Our target was NrdR, a bacterial transcriptional repressor of ribonucleotide reductase genes. The site was a mostly helical surface near its C-terminus, with exposed hydrophobic side chains and charged residues around them.

Target sequence: MKCPFCGGESRVLESRPASDEEAVRRRRECLACGRRFTTMERVEVPPLIVVKKDGRREPFNRDKLLTGVLKACEKRPVPMEVIEKLADDIERDLRSSLDREVPSVVIGERVMEALRQVDGVAYVRFASVYREFKDLNEFREQLEQLLKSR

Starting minibinder, 63 residues: NEFEEKFENLADEIEENEDDEEDALAIALAAALLIKKYEDEYPEKAKEYRKELKRLYKKILEQ

In silico complex, binder last:
């Protein structure tokens, strides 16, 4: 590994797990200038890319997902830890796939499926935004169709 | 049971939110979806709850 001070080669003096056990902490010494420094070695995970309906690509953003779920759960009796777990579970499932790209529609469908098990009103509010309900008439039409079916 | 408890909670919420049409309609739609979920298992209760939901829906529209 290249020395950050002079650009020379370095050697490892010692290696040990970092406190989170997801990284290796290494103490290194430059062979040219003799300076010592510490590095953290982690698994390089490529960014997960979200493909929007219009074809745009952007990196997956957990905070953006979390914000959308929080908005749907506004004024609902859903604990914050449930919302955070939902977002984490979705991210974990998406990153466990070998695919580096995921359509945004797939993410939205996963959120709706999870919300339906958590709070039916939050599900409806999220679904209305996701499917771009433009006004209250679309709510009325869906409701009237469901009431007519029996 | 779970169907009865959930419907009664949603019905109370509709009445508590009658003055906010957007919220009341979202809650009513959630209640309609709940009825559809349980109508095969509890057809008599689903029929009863559908009548009650129609009544509540009319009250929302009168606002």
């Amino acid at each position: 590994m290249k020395c950050p001070f002079c650009g020379g080669e370095s050697r490892v003096l010692e290696s040990r797990p970092a406190s989170d056990e997801e990284a290796v902490r290494r103490r290194r010494e430059c062979l040219a200038c003799g300076r010592r420094f510490t590095t953290m070695e982690r698994v390089e995970v490529p960014p997960l890319i979200v493909v929007k309906k219009d074809g745009r690509r952007e990196p997956f953003n957990r905070d953006k997902l979390l914000t959308g779920v929080l908005k749907a759960c506004e004024k609902r009796p859903v604990p914050m830890e449930v919302i955070e777990k939902l977002a984490d579970d979705i991210e974990r499932d998406l990153r466990s796939s070998l695919d580096r790209e995921v359509p945004s529609v797939v993410i939205g469908e996963r959120v709706m499926e999870a919300l339906r098990q958590v709070d039916g009103v939050a599900y409806v509010r999220f679904a209305s935004v996701y499917r771009e309900f433009k006004d209250l008439n679309e709510f009325r039409e869906q409701l009237e169709q469901l009431l007519k079916s029996r | 049971n779970e169907f009865e408890e959930k419907f009664e909670n949603l019905a109370d919420e509709i009445e508590e939110n009658e003055d906010d049409e957007e919220d009341a309609l979202a809650i009513a739609l959630a209640a309609a979806l709940l009825i559809k979920k349980y109508e095969d298992e509890y057809p008599e209760k689903a029929k009863e709850y559908r009548k009650e939901l129609k009544r509540l829906y009319k009250k929302i529209l009168e606002q």

Every structure and binding outcome here was computed, with no experimental measurement behind it.

The binder's second helix lay along target residues including V121, V124, L136, F139, L143 and L146. Its third helix met the target's R140, E144 and L147, and its first reached target R76. A script chose each substitution in the binder, always working from the best design so far, which we'll call the reference.

## Design 1: position 22

We began with E to D at position 22, where the helix 2 glutamate rested against target L136. Given this substitution, the model expected essentially unaltered binding. The aspartate still reached L136, and binder D23 gained a salt bridge to target R125. The shorter acid seemed tolerated, but the start remained the reference.

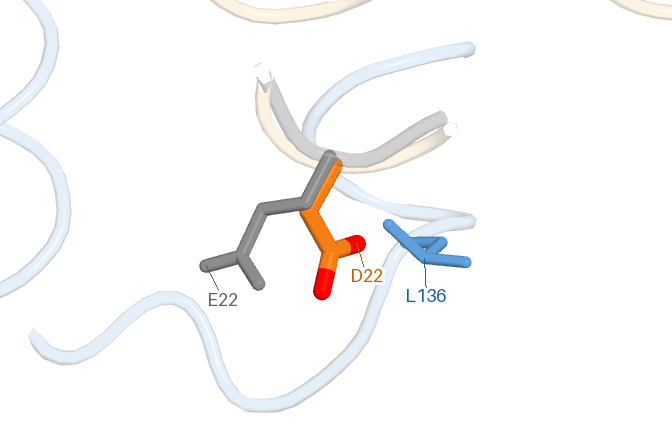
E to D at position 22 beside target L136, with the old side chain gray, the new one orange and the target blue. Only one of the repeated predictions is pictured each time, with dashes for its possible hydrogen bonds; only those that persist from model to model count as bonds in the text.

## Design 2: positions 21 and 30

Next came E to M at position 21 and A to H at position 30. E21 had touched target L136 and paired with R140, while A30 sat against target G120 and V121. As for predicted binding, it suffered. No reliable pose emerged; histidine may have been too bulky, but either substitution could have been responsible.

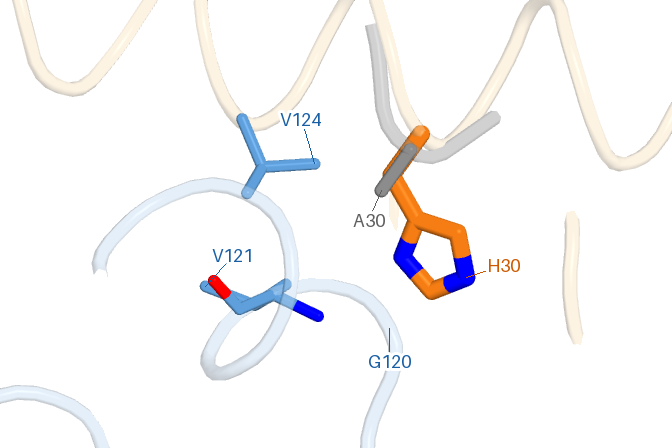
A to H at position 30, near target G120, V121 and V124.

## Design 3: positions 21 and 61

Here E to Q at position 21 came with L to M at position 61; both old residues contacted target R140. The computed consequence was that binding held, leaving the reference unchanged. M61 still met R140, and Q21 kept target L136 but lost the salt bridge. That bridge seemed dispensable, though a new one from binder D23 to target R125 may have compensated.

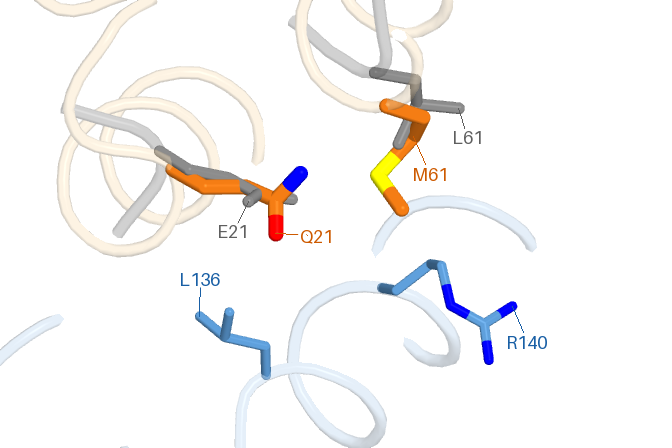
E to Q at position 21 and L to M at position 61, with target L136 and R140.

## Design 4: positions 13 and 50

This design combined E to K at position 13 with R to A at position 50. E13 had formed a salt bridge with target R76, and R50 had leaned on target L147. The prediction marked the pair as affinity-reducing. The binder could not be placed confidently, so repulsion between lysine and R76 was only a plausible contributor.

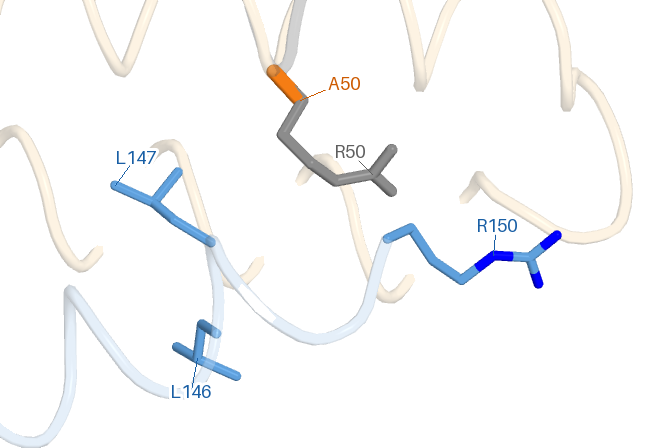
R to A at position 50, overlaid on the earlier pose, with target L146, L147 and R150.

## Design 5: position 50

Then came R to K at position 50, again beside target L147. With lysine there, the model expected much the same binding, and the reference stood. K50 only grazed the target's C-terminal end; binder D23 gained a bridge to target R125, while binder E21 lost its own to R140. Arginine itself seemed unnecessary.

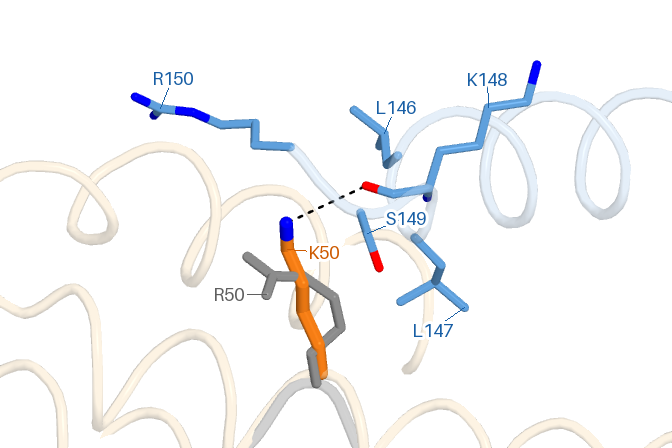
R to K at position 50, with target L146 through R150.

## Design 6: position 10

In helix 1, L to Y at position 10 replaced a leucine that only brushed target V121. In this case, predicted binding improved, and the design became the reference. The tyrosine settled against V121, probably because its larger ring spanned a gap that leucine left open.

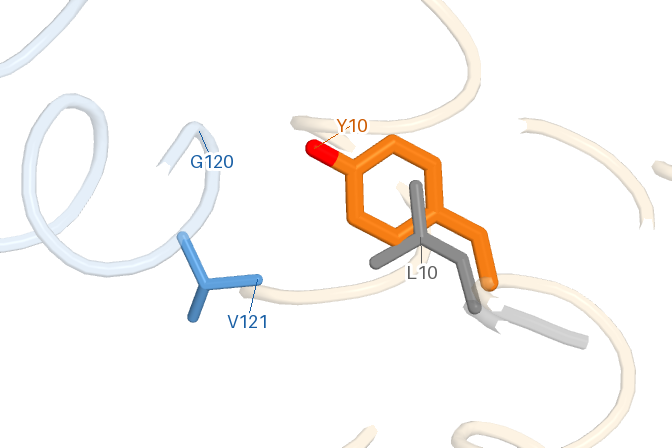
L to Y at position 10, with target G120 and V121.

## Design 7: position 10

Y to M at position 10 then exchanged that ring on target V121 for a flexible chain. The modelled consequence was weaker binding, with no dependable pose. Since leucine also trailed tyrosine, the ring's shape probably mattered beyond simple hydrophobicity. Y10 stayed.

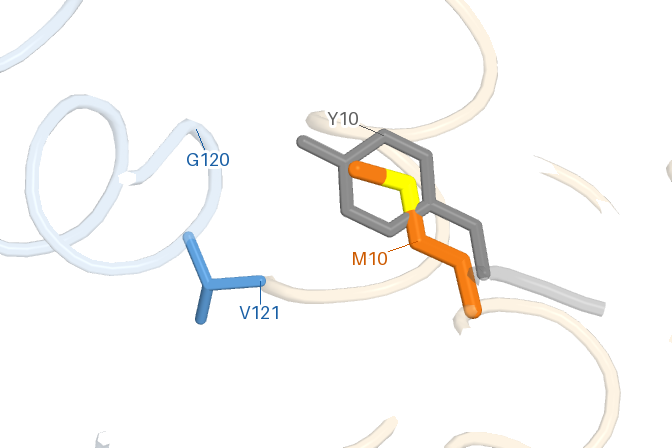
Y to M at position 10, with target G120 and V121.

## Design 8: position 13

E to Q at position 13 changed the partner of target R76. The computed verdict was reduced affinity, and the pose was uncertain. Glutamine has nearly glutamate's shape without its charge, so this result, consistent with the earlier lysine design, suggested that the salt bridge mattered.

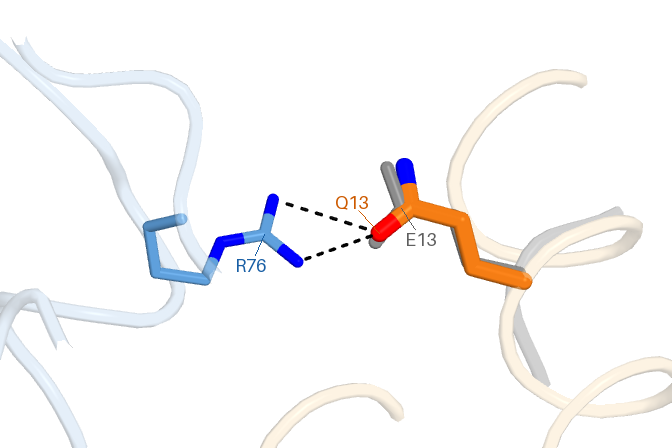
E to Q at position 13, with target R76.

## Design 9: positions 22 and 26

Next were E to K at position 22 and A to T at position 26. E22 lay on target L136, and A26 scarcely reached target V121, V124 and R125. Given both substitutions, the model expected improved binding, and both entered the reference. K22 touched target F139 as well as L136, and T26 packed against V124. Either could have helped by covering hydrophobic surface, although contacts elsewhere with target K75 and L147 were lost.

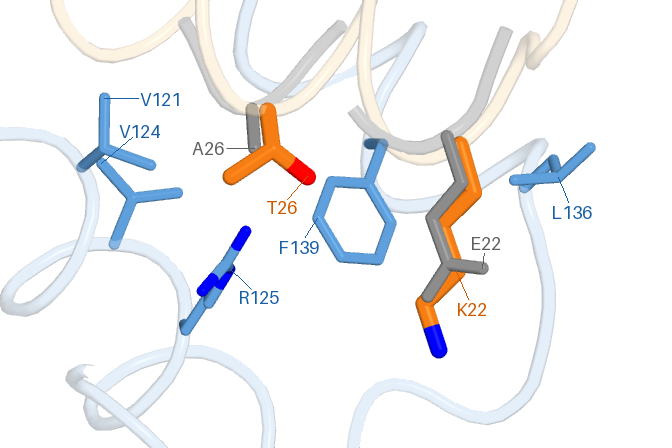
A to T at position 26 and E to K at position 22, with target V121, V124, R125, L136 and F139.

## Design 10: positions 23 and 25

D to K at position 23 accompanied L to Q at position 25. D23 had no consistent partner in this reference, while L25 lay against target F139 and R140. Here predicted binding suffered badly, and no trustworthy pose remained. Losing a hydrophobic contact could have hurt, as could putting a positive charge near target R125.

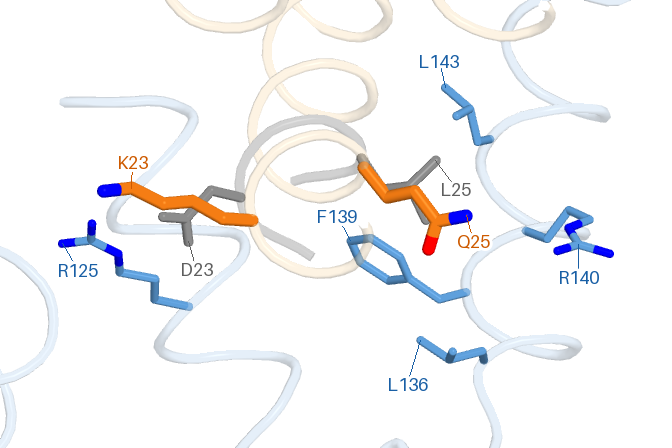
L to Q at position 25 and D to K at position 23, with target R125, L136, F139, R140 and L143.

## Design 11: positions 32 and 50

This design carried A to Q at position 32 and R to Y at position 50. A32 had touched target L146; R50 had met target L147 and R150, hydrogen-bonding to the latter's backbone. The consequence, as computed, was far weaker binding. Q32 only skimmed target L143, Y50 found no stable partner, and binder A28 and L29 both lost L143. Glutamine might have pushed helix 2 away, though its effect was not isolated.

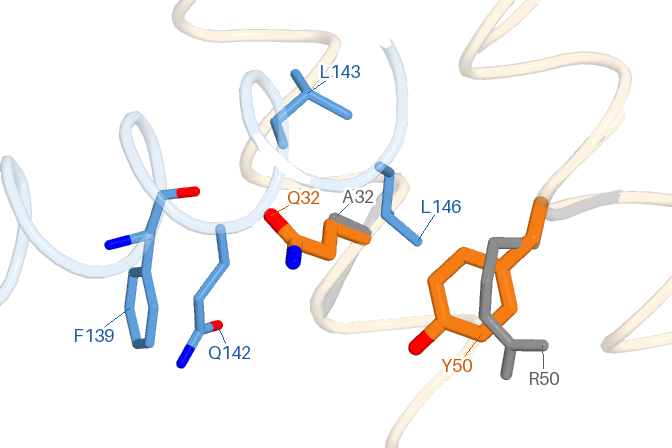
R to Y at position 50 and A to Q at position 32, with the old binder overlaid on the new pose, near target F139, Q142, L143 and L146.

## Design 12: position 32

A to N at position 32 changed only the alanine on target L146. The prediction classed it as affinity-reducing. Asparagine made marginal contact with target L143 and L146, and packing elsewhere on target L136, F139 and L146 was lost. A larger, polar residue apparently fitted poorly here.

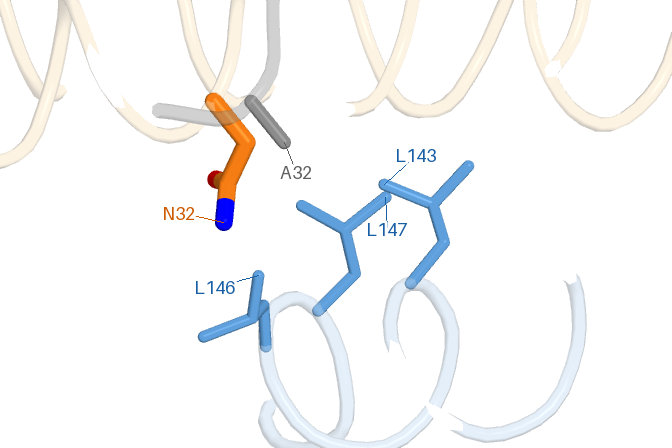
A to N at position 32, with target L143, L146 and L147.

## Design 13: positions 29 and 53

L to E at position 29 came with L to F at position 53. L29 had nestled among target V124, F139, Q142 and L143, and L53 had touched target L147. For this pair, the model expected diminished binding. The pose shifted, with E29 retaining only V124 while F53 added L143. A charge in that hydrophobic patch was the likelier problem, but the bulkier ring could also have moved the binder.

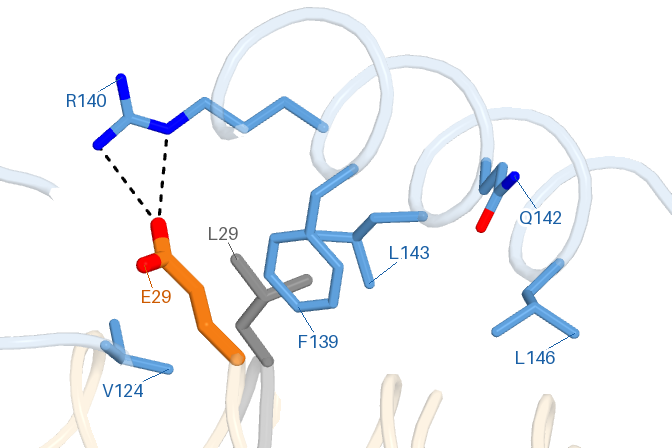
L to E at position 29, with target V124, F139, Q142 and L143 among its neighbours.

## Design 14: positions 21 and 54

Next came E to Y at position 21 and K to D at position 54. E21 had engaged target L136 and R140, and K54 target L147. On these substitutions, modelled binding suffered. Y21 kept L136 without the salt bridge, and D54 hardly reached L147. Since glutamine at 21 had been tolerated, tyrosine's bulk or the short aspartate seemed a likelier cause than the missing bridge alone.

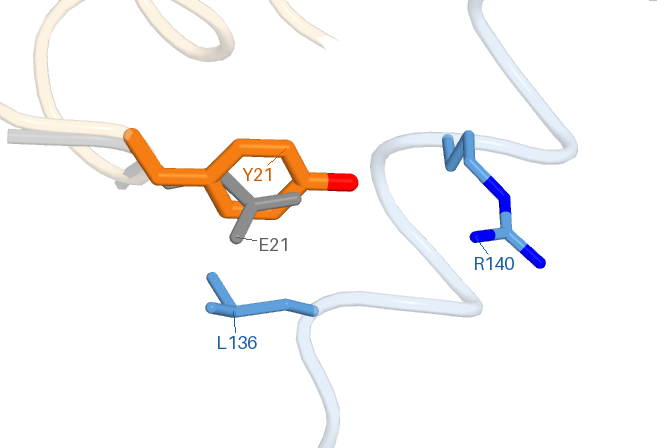
E to Y at position 21, with target L136 and R140.

## Design 15: position 33

L to N at position 33 replaced a leucine lying against target Y123 and L146. The predicted consequence was stronger binding, giving us a new reference. Yet asparagine only brushed target Y123, V124 and L146, so the contacts did not explain the gain.

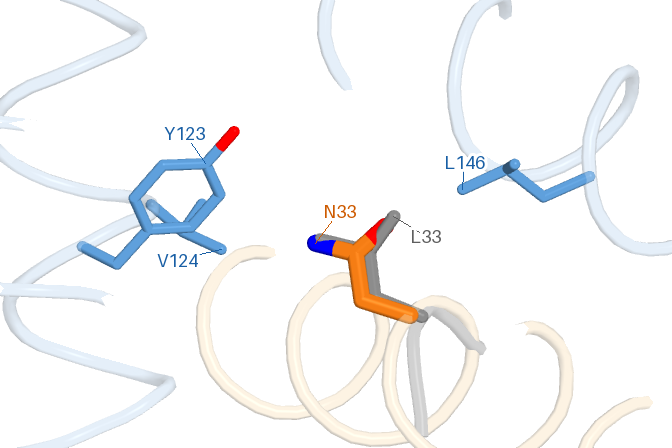
L to N at position 33, with target Y123, V124 and L146.

## Design 16: position 22

K to I at position 22 altered the residue spanning target L136 and F139. The computed verdict was sharply reduced affinity. Isoleucine kept only L136, and binder L25 lost target R140. Reach was probably only part of it, since the short aspartate had matched glutamate; a branched, uncharged residue may also have suited this spot poorly.

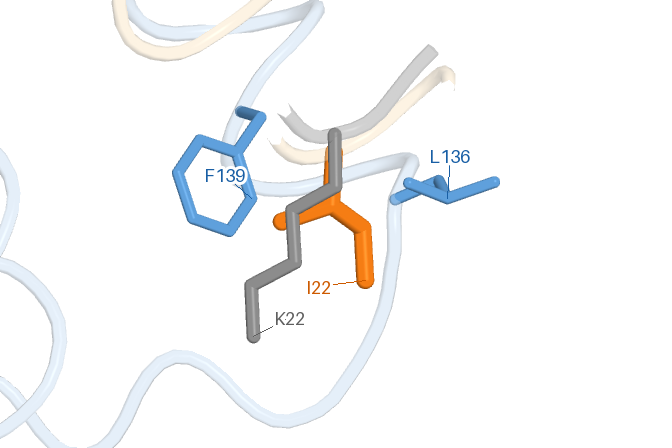
K to I at position 22, with target L136 and F139.

## Design 17: position 33

N to Y at position 33 replaced the asparagine that lightly touched target Y123, V124 and L146. Given tyrosine, the model expected weaker binding, so N33 stayed. The ring packed against those same residues and hydrogen-bonded to target Q142, which left the loss unexplained by contacts. With leucine also behind asparagine, this position may have preferred something small and polar.

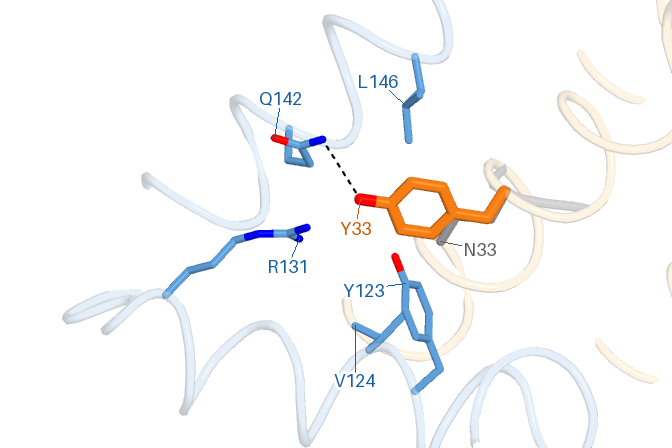
N to Y at position 33, with target Y123, V124, R131, Q142 and L146.

## Design 18: positions 23 and 32

D to E at position 23 was paired with A to G at position 32. D23 lacked a lasting contact, and A32 rested on target L146. For this combination, predicted binding improved, and both substitutions were kept. E23 formed a salt bridge with target R125, while G32 barely met L146. The longer acid may have reached its partner more easily, or glycine may have eased a tight fit; neither was tried alone.

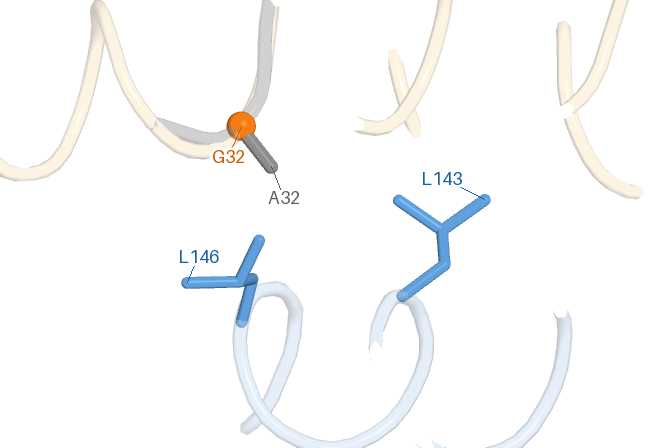
A to G at position 32, with target L143 and L146.

## What the predictions favored

Design 18 was the best overall, with a confidently modelled interface and predicted binding far better than the start's. It carried Y10, K22, E23, T26, G32 and N33 as its new residues.

Final sequence: NEFEEKFENYADEIEENEDDEKEALTIALAAGNLIKKYEDEYPEKAKEYRKELKRLYKKILEQ

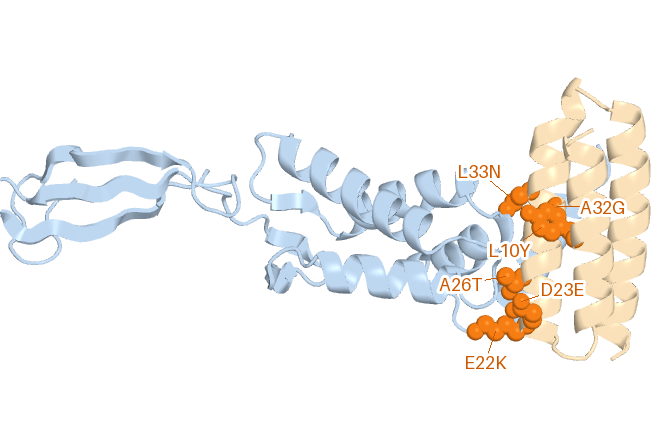
The final complex, with the target pale blue, the binder pale orange and side chains that differ from the start as orange spheres.

So what did this target want? The predictions favored a hydrophobic face on helix 2, with binder L25 and L29 against the patch around target F139, and an aromatic residue at 10 against target V121. On helix 3, binder L53 and Y57 covered target L147, although neither was tested alone.

Around that core, they favored an acid at binder position 13 for target R76. Glutamate at 23 for target R125, lysine at 22 over target L136 and F139, and threonine at 26 on target V124 also featured, each having arrived in a pair. The best design kept binder positions 30 and 32 very small, and 33 small and polar.

The predictions argued against removing the charge at 13, isoleucine at 22, larger polar residues at 32 and bulk at 33. Less certainly, because the evidence came from paired substitutions, they also argued against polar or charged replacements for the leucines at 25 and 29.